Target, the COX assembly mitochondrial protein from Zoopagales: MHTLTRQEEEQLLTEFQKRARKHCDPAIKAFADCATGRTVSVIWACRPLQREMNACLKSYGESGELERMKLELLRQKRARAAAASQASTAETRSE

Starting nanobody, numbered sequentially rather than by an antibody scheme: EVQLVESGGGVVQPGGSLRLSCVASRIFFDFMVIAWYRQTPGNQRDWLATIFPFFPAKYADSVKGRFTVSRDNAKNTVYLQMNSLRPEDTALYYCRDEDEEYWGQGTLVTVSS

Structure prediction before any mutation:
């Protein structure tokens, strides 16, 4: 009960990605504006903007936000399990 | 640090299809810029396609309409779907992390009758 299911991990990563997107939105939009209408030239012409977008996203990932979100979800999961166990125990005793 | 592993190469007849895989070991997979390249003996590596975070993929004219790049974030995998294969598509295929400029080891595709 101290680990996340695959579905929980996927949902956690999805929410983390949404927060990262909001945080880095200016850098993401700057890259997108450069990349629009380009093909092979995007690799070199937009590279400084790609690097800035990557730097922002990497910095956000290294902020510890994902780990904080994971620990909070595990804490909530343990709290729900404990409440369910106490409810089940109380029900058995009343019978 | 990024580690990239290509797989899915093999021998196929002209007109056939193959799907290549590029597995990366990072929690920030959705944010990676990953490209596919191919190389024949004695030549430089040719760019084929690039997949970006939050932006549509880009393709070289030589493969547009035949190759499609996609990603599965749950598996940390980028795919290259290759359809309508031709003998000239025979090459060693690589994925590359364009942000960190790391290459995979390559997977061989042979198209012959």

Nothing was assayed; all structures and binding effects are model predictions.

## Variant 1

Asp30→Thr/Glu101→Trp replaced a CDR1 residue hydrogen-bonded to target Gln17 and a CDR3 residue salt-bridged to target Arg47 and Arg51. Predicted binding was preserved, and the starting design remained the incumbent. Thr30 kept the hydrogen bond while Trp101 only grazed the arginines, suggesting those salt bridges were dispensable.

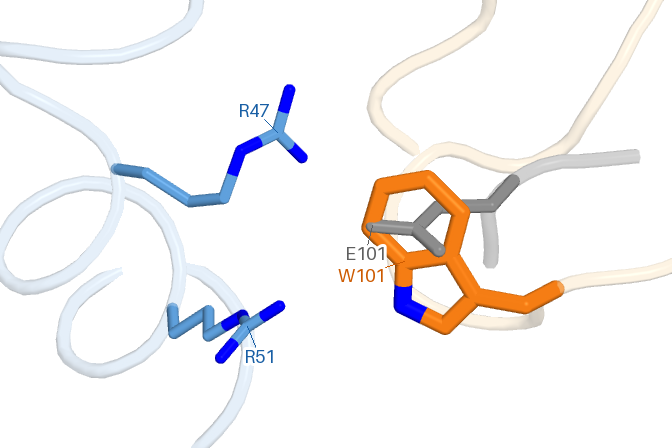
Glu101→Trp near target Arg47 and Arg51, with the old side chain gray, the new one orange and target residues blue. In every panel, a dashed line is a polar contact in that particular model; a bond that most other predictions lack is treated as absent in the text.

## Variant 2

Phe31→Ile/Phe54→Val removed a CDR1 ring lying against target Ala20 and Leu57 and a CDR2 ring against target Arg21 and Ile28. This binder was predicted to stick far worse than the incumbent. It could not be placed reliably; the smaller, branched side chains may have underfilled the hydrophobic interface.

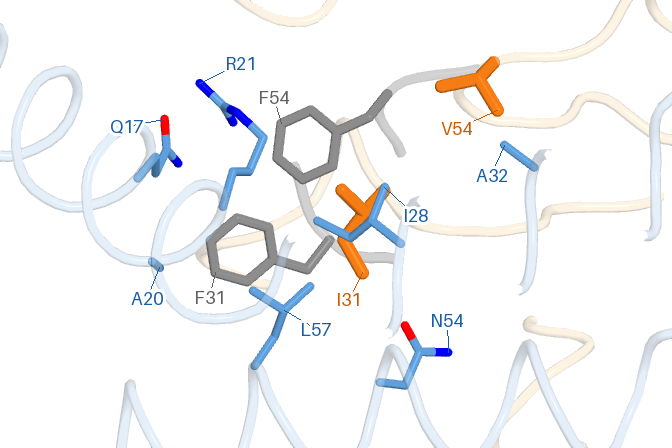
Phe31→Ile/Phe54→Val with target Ala20, Arg21, Ile28 and Leu57.

## Variant 3

Phe28→Leu/Asp99→Glu changed a CDR1 contact with target Phe16 and Gly61 and a CDR3 contact with target Gln50 and Asn54. Predicted affinity held steady, so the incumbent stayed. Leu28 retained only Gly61, while Glu99 still hydrogen-bonded to Gln50 and also reached target Arg51. Both positions seemed to tolerate conservative change.

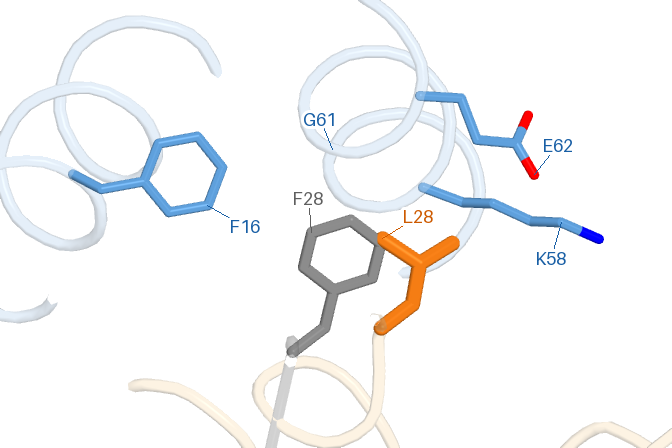
Phe28→Leu near target Phe16 and Gly61.

## Variant 4

In Met32→Phe/Phe52→Trp, the CDR1 methionine had made no lasting contact, and the CDR2 phenylalanine had touched target Phe31 and Val42. The pair appeared beneficial to predicted binding and became the incumbent. Phe32 met target Lys58, and Trp52 kept the old contacts while hydrogen-bonding to target Gln50. Binder Arg26 also gained a salt bridge to target Glu62. Either larger side chain could have helped by covering more surface.

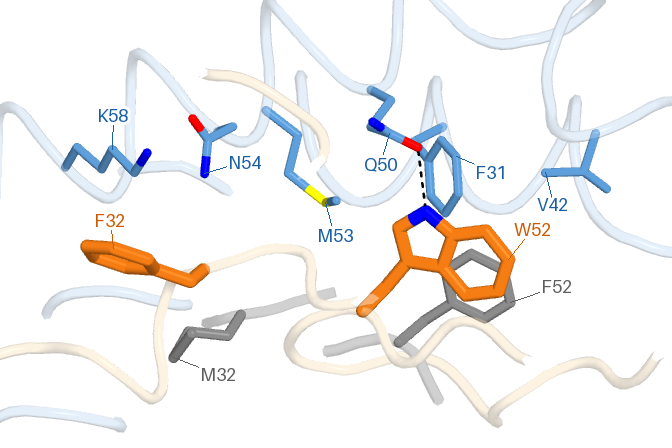
Met32→Phe/Phe52→Trp with target Phe31, Val42, Gln50 and Lys58.

## Variant 5

Trp52→Leu/Lys58→Phe replaced the new tryptophan and a CDR2 lysine hydrogen-bonded to the backbone of target Arg38. Predicted binding was diminished, and the pair was dropped. Leu52 touched only target Phe31, and Phe58 lay against target Val42 and Ile43. That nonpolar contact apparently could not offset losing the ring at 52 and the hydrogen bonds.

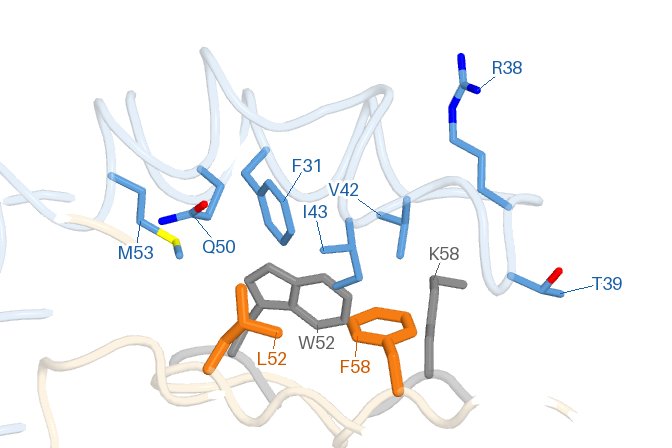
Trp52→Leu/Lys58→Phe with target Phe31, Arg38, Val42 and Ile43.

## Variant 6

Phe55→Tyr/Glu101→Arg altered a CDR2 ring resting on target Phe31, Ala32 and Ala35, and the glutamate paired with target Arg51. The binder was expected to stick far worse than the incumbent, and no dependable complex emerged. Charge repulsion between Arg101 and the target's arginines was plausible, though this pair alone could not assign blame.

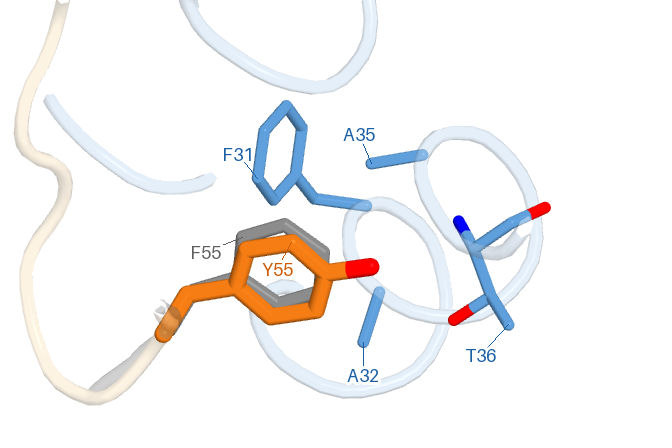
Phe55→Tyr laid onto the incumbent's pose, with target Phe31, Ala32, Ala35 and Thr36.

## Variant 7

Phe55→Tyr/Asp99→Asn repeated the ring replacement, now alongside the aspartate hydrogen-bonded to target Gln50 and Asn54. Predicted affinity rose, making this the incumbent. Asn99 kept those bonds, while Tyr55 retained the ring's contacts and added hydrogen bonds to target Thr36, including its backbone. The hydroxyl was the likelier source of the gain, which also implicated Arg101 in variant 6.

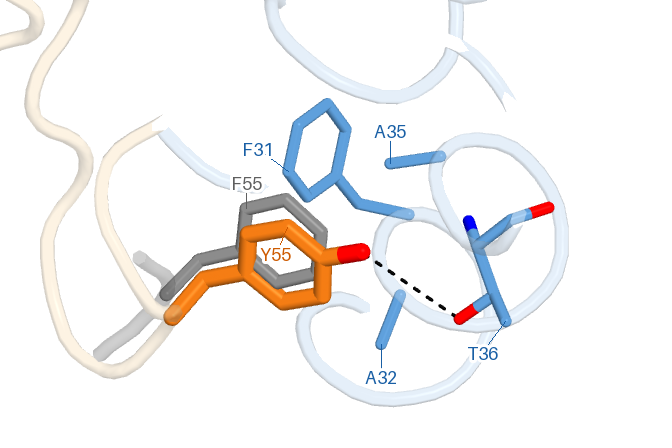
Phe55→Tyr with target Phe31, Ala32, Ala35 and Thr36.

## Variant 8

Phe31→Tyr/Glu98→Gly changed the ring against target Phe16, Ala20 and Leu57 and a CDR3 glutamate that only brushed target Arg47 and Gln50. The pair appeared severely detrimental to predicted binding and was discarded. With no reliable structure, the cause stayed uncertain: the hydroxyl may not have suited a nonpolar site, or glycine may have loosened CDR3.

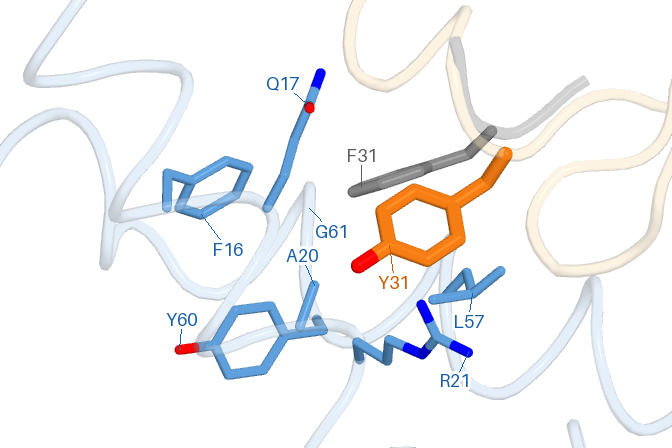
Phe31→Tyr laid onto the incumbent's pose, with target Phe16, Ala20 and Leu57.

## Variant 9

Trp52→Phe/Tyr55→Phe reverted the residues hydrogen-bonded to target Gln50 and Thr36. Predicted binding was diminished, leaving the incumbent in place. Both phenylalanines kept the hydrophobic contacts but lost the polar ones, suggesting that at least one of these sites rewarded more than a plain ring.

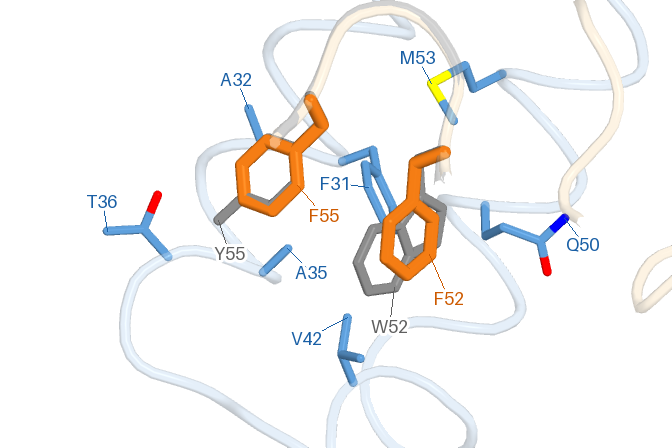
Trp52→Phe/Tyr55→Phe with target Phe31, Thr36, Val42 and Gln50.

## Variant 10

Phe54→Asp/Tyr55→Phe replaced the ring touching target Arg21, Ile28 and Leu57 and removed the hydroxyl bonded to target Thr36. The binder was predicted to stick far worse than the incumbent. Asp54 formed a salt bridge with Arg21 but lost Ile28 and Leu57, and binder Pro53 left target Met53. Since variant 9 also carried Phe55 and suffered less, the salt bridge was probably a poor substitute for hydrophobic contact.

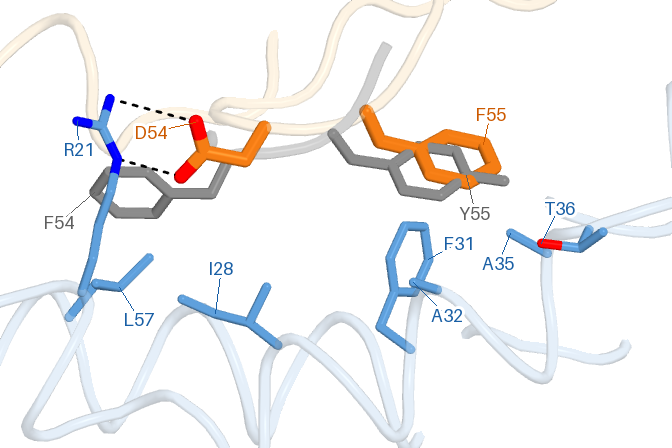
Phe54→Asp/Tyr55→Phe with target Arg21, Ile28, Thr36 and Leu57.

## Variant 11

Phe28→Tyr/Tyr59→His changed the ring beside target Phe16, Gly61 and Leu66 and a CDR2 residue with no persistent contact. Predicted affinity held steady, and neither replacement was kept. His59 stayed off the target, while Tyr28 added a hydrogen bond to the Gly61 backbone, perhaps too exposed to water to matter.

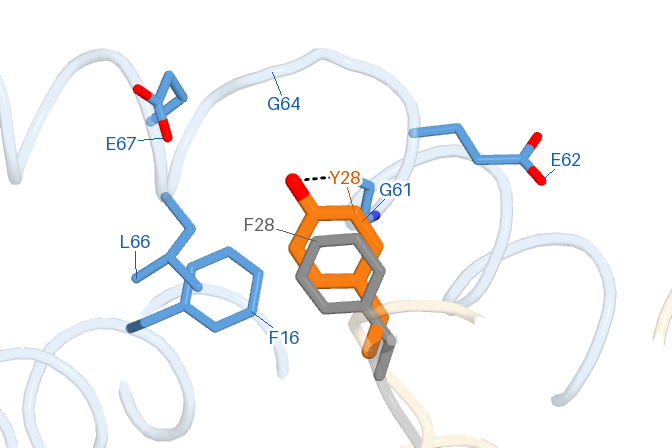
Phe28→Tyr with target Phe16, Gly61 and Leu66.

## Variant 12

Asp30→Phe/Asn99→Asp replaced the residues hydrogen-bonded to target Gln17 and to target Gln50 and Asn54, respectively. The pair appeared inconsequential for predicted binding, so the incumbent stood. Phe30 traded its bond for contact with target Phe16 and Gln17. Asp99 kept its partners and added a backbone hydrogen bond to target Arg51, suggesting that either acid or amide could serve there.

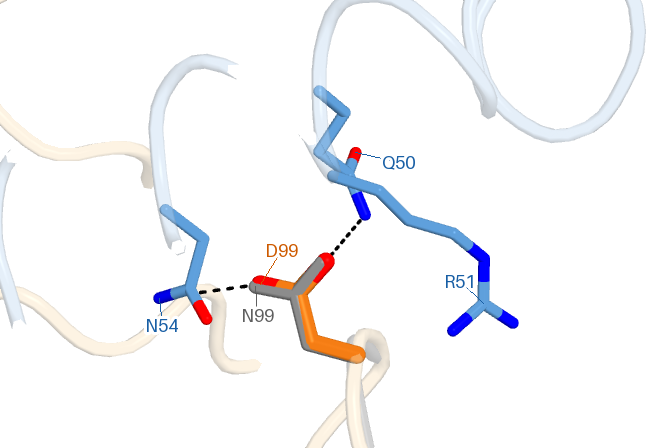
Asn99→Asp with target Gln50, Arg51 and Asn54.

## Variant 13

Phe31→Val/Tyr55→Trp shrank the residue against target Phe16, Ala20 and Leu57 and enlarged the one bonded to target Thr36. Predicted binding was greatly diminished, and the pair was dropped. No binding mode could be trusted. Valine may have left a gap, or tryptophan may have crowded the target helix at Ala32 and Ala35.

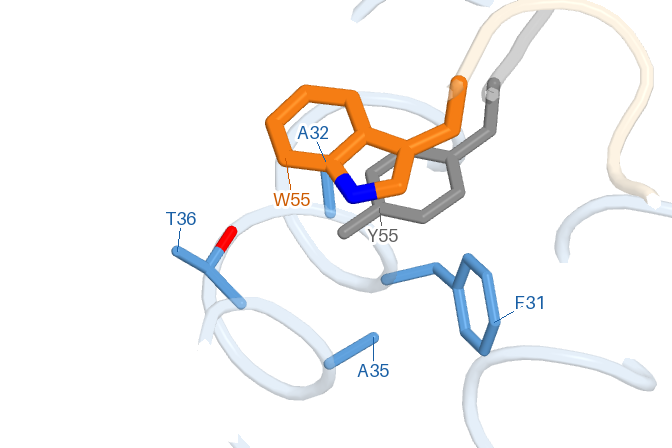
Tyr55→Trp with target Phe31, Ala32, Ala35 and Thr36.

## Variant 14

Phe54→Glu/Tyr55→Leu removed the neighboring CDR2 rings that covered target Ile28, Phe31, Ala32 and Ala35. The binder was expected to stick far worse than the incumbent, and its placement was uncertain. As in variant 10, an acid probably suited this hydrophobic site poorly, and leucine had no hydroxyl for target Thr36.

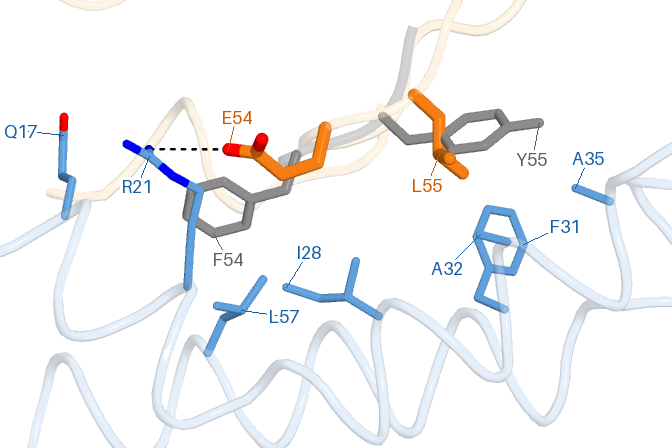
Phe54→Glu/Tyr55→Leu with target Arg21, Ile28, Phe31 and Ala35.

## Variant 15

Val33→His/Asn99→Leu changed a CDR1 valine touching target Gln50 and the asparagine bonded to target Gln50 and Asn54. Predicted affinity fell sharply, and the incumbent was retained. His33 hydrogen-bonded to Gln50, but Leu99 offered only nonpolar contact. Binder Arg26, Trp52 and Tyr55 also lost polar interactions, so either replacement may have unsettled the wider interface.

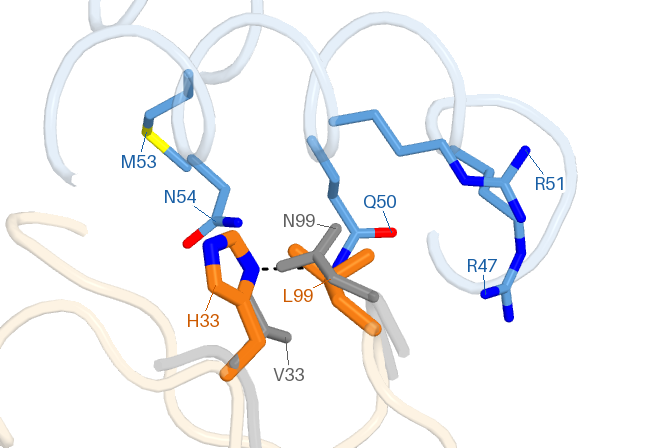
Val33→His/Asn99→Leu with target Gln50, Arg51 and Asn54.

## Variant 16

Phe28→Gly/Tyr55→Arg removed the rings beside target Phe16 and Gly61 and beside target Phe31 and Thr36. The pair appeared strongly detrimental to predicted binding and was not kept. The complex could not be modelled reliably. Arginine probably matched the largely nonpolar patch poorly, though glycine also gave up a whole side chain.

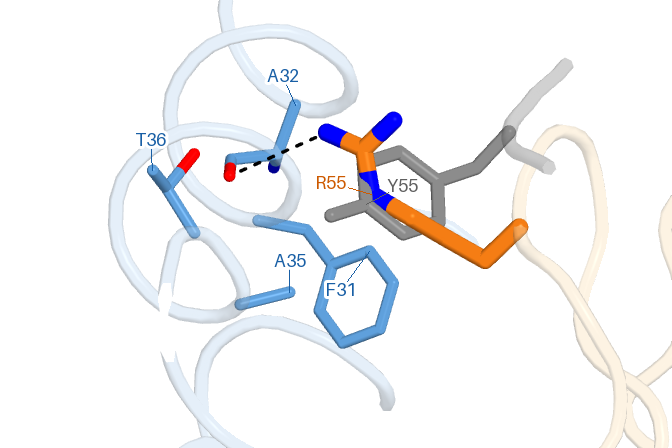
Tyr55→Arg with target Phe31, Ala32, Ala35 and Thr36.

## Variant 17

Asp30→Met/Trp52→Tyr replaced the aspartate bonded to target Gln17 and the tryptophan touching target Phe31, Val42 and Gln50. Predicted binding was enhanced, and this became the incumbent. Met30 lay against target Phe16 and Gln17, while Tyr52 kept Phe31 and Val42. Both old hydrogen bonds disappeared, so neither seemed essential. The contacts did not fully explain the gain, since Phe30 had reached the same residues in variant 12 without one.

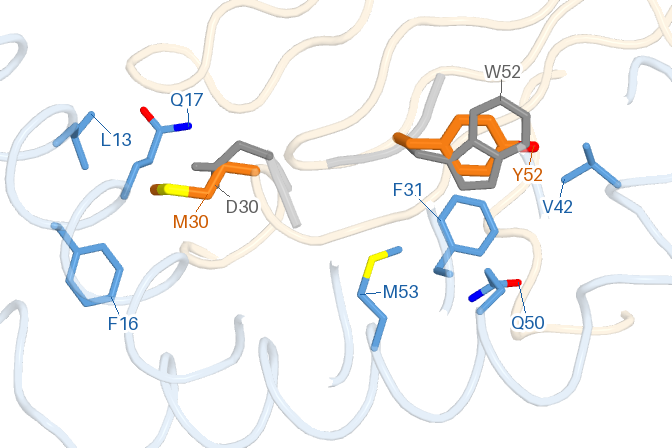
Asp30→Met/Trp52→Tyr with target Phe16, Gln17, Phe31 and Val42.

## Final design and target preferences

Variant 17 was the best overall, carrying Asp30→Met/Met32→Phe/Phe52→Tyr/Phe55→Tyr/Asp99→Asn. Its interface was modelled with confidence, and its predicted binding far exceeded that of the starting design.

Final sequence: EVQLVESGGGVVQPGGSLRLSCVASRIFFMFFVIAWYRQTPGNQRDWLATIYPFYPAKYADSVKGRFTVSRDNAKNTVYLQMNSLRPEDTALYYCRDENEEYWGQGTLVTVSS

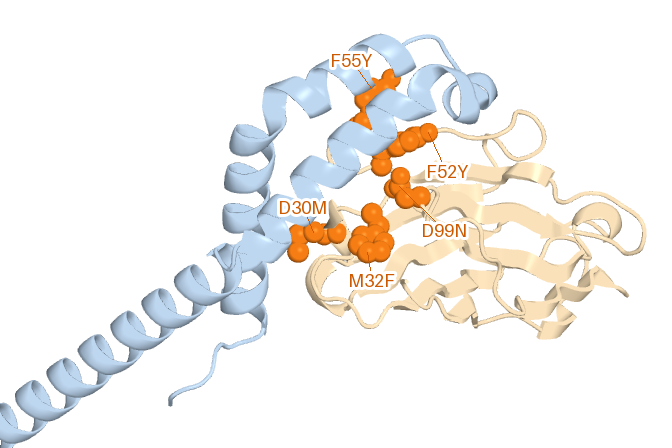
The final complex, with the target pale blue, the binder pale orange and side chains differing from the start as orange spheres.

The predictions favored an aromatic core on the target's helices: binder Phe31 against target Phe16, Ala20 and Leu57, binder Phe54 against target Arg21, Ile28 and Leu57, and tyrosine or tryptophan at 52 against target Phe31 and Val42. Position 55 did best with tyrosine, whose ring covered the helix while its hydroxyl could reach target Thr36.

Around that core, they favored a hydrogen-bonding side chain at 99 for target Gln50 and Asn54, and binder Lys58 for the backbone of target Ala35 and Arg38. Met30 and Phe32 accompanied gains, while position 28 tolerated leucine or tyrosine.

Every variant that replaced binder Phe31 or Phe54 was predicted to bind far worse, as were those with a charge in the core, arginine at 101, or histidine at 33 with leucine at 99. These looked best avoided, although the replacements always came in pairs and individual effects remained inferences.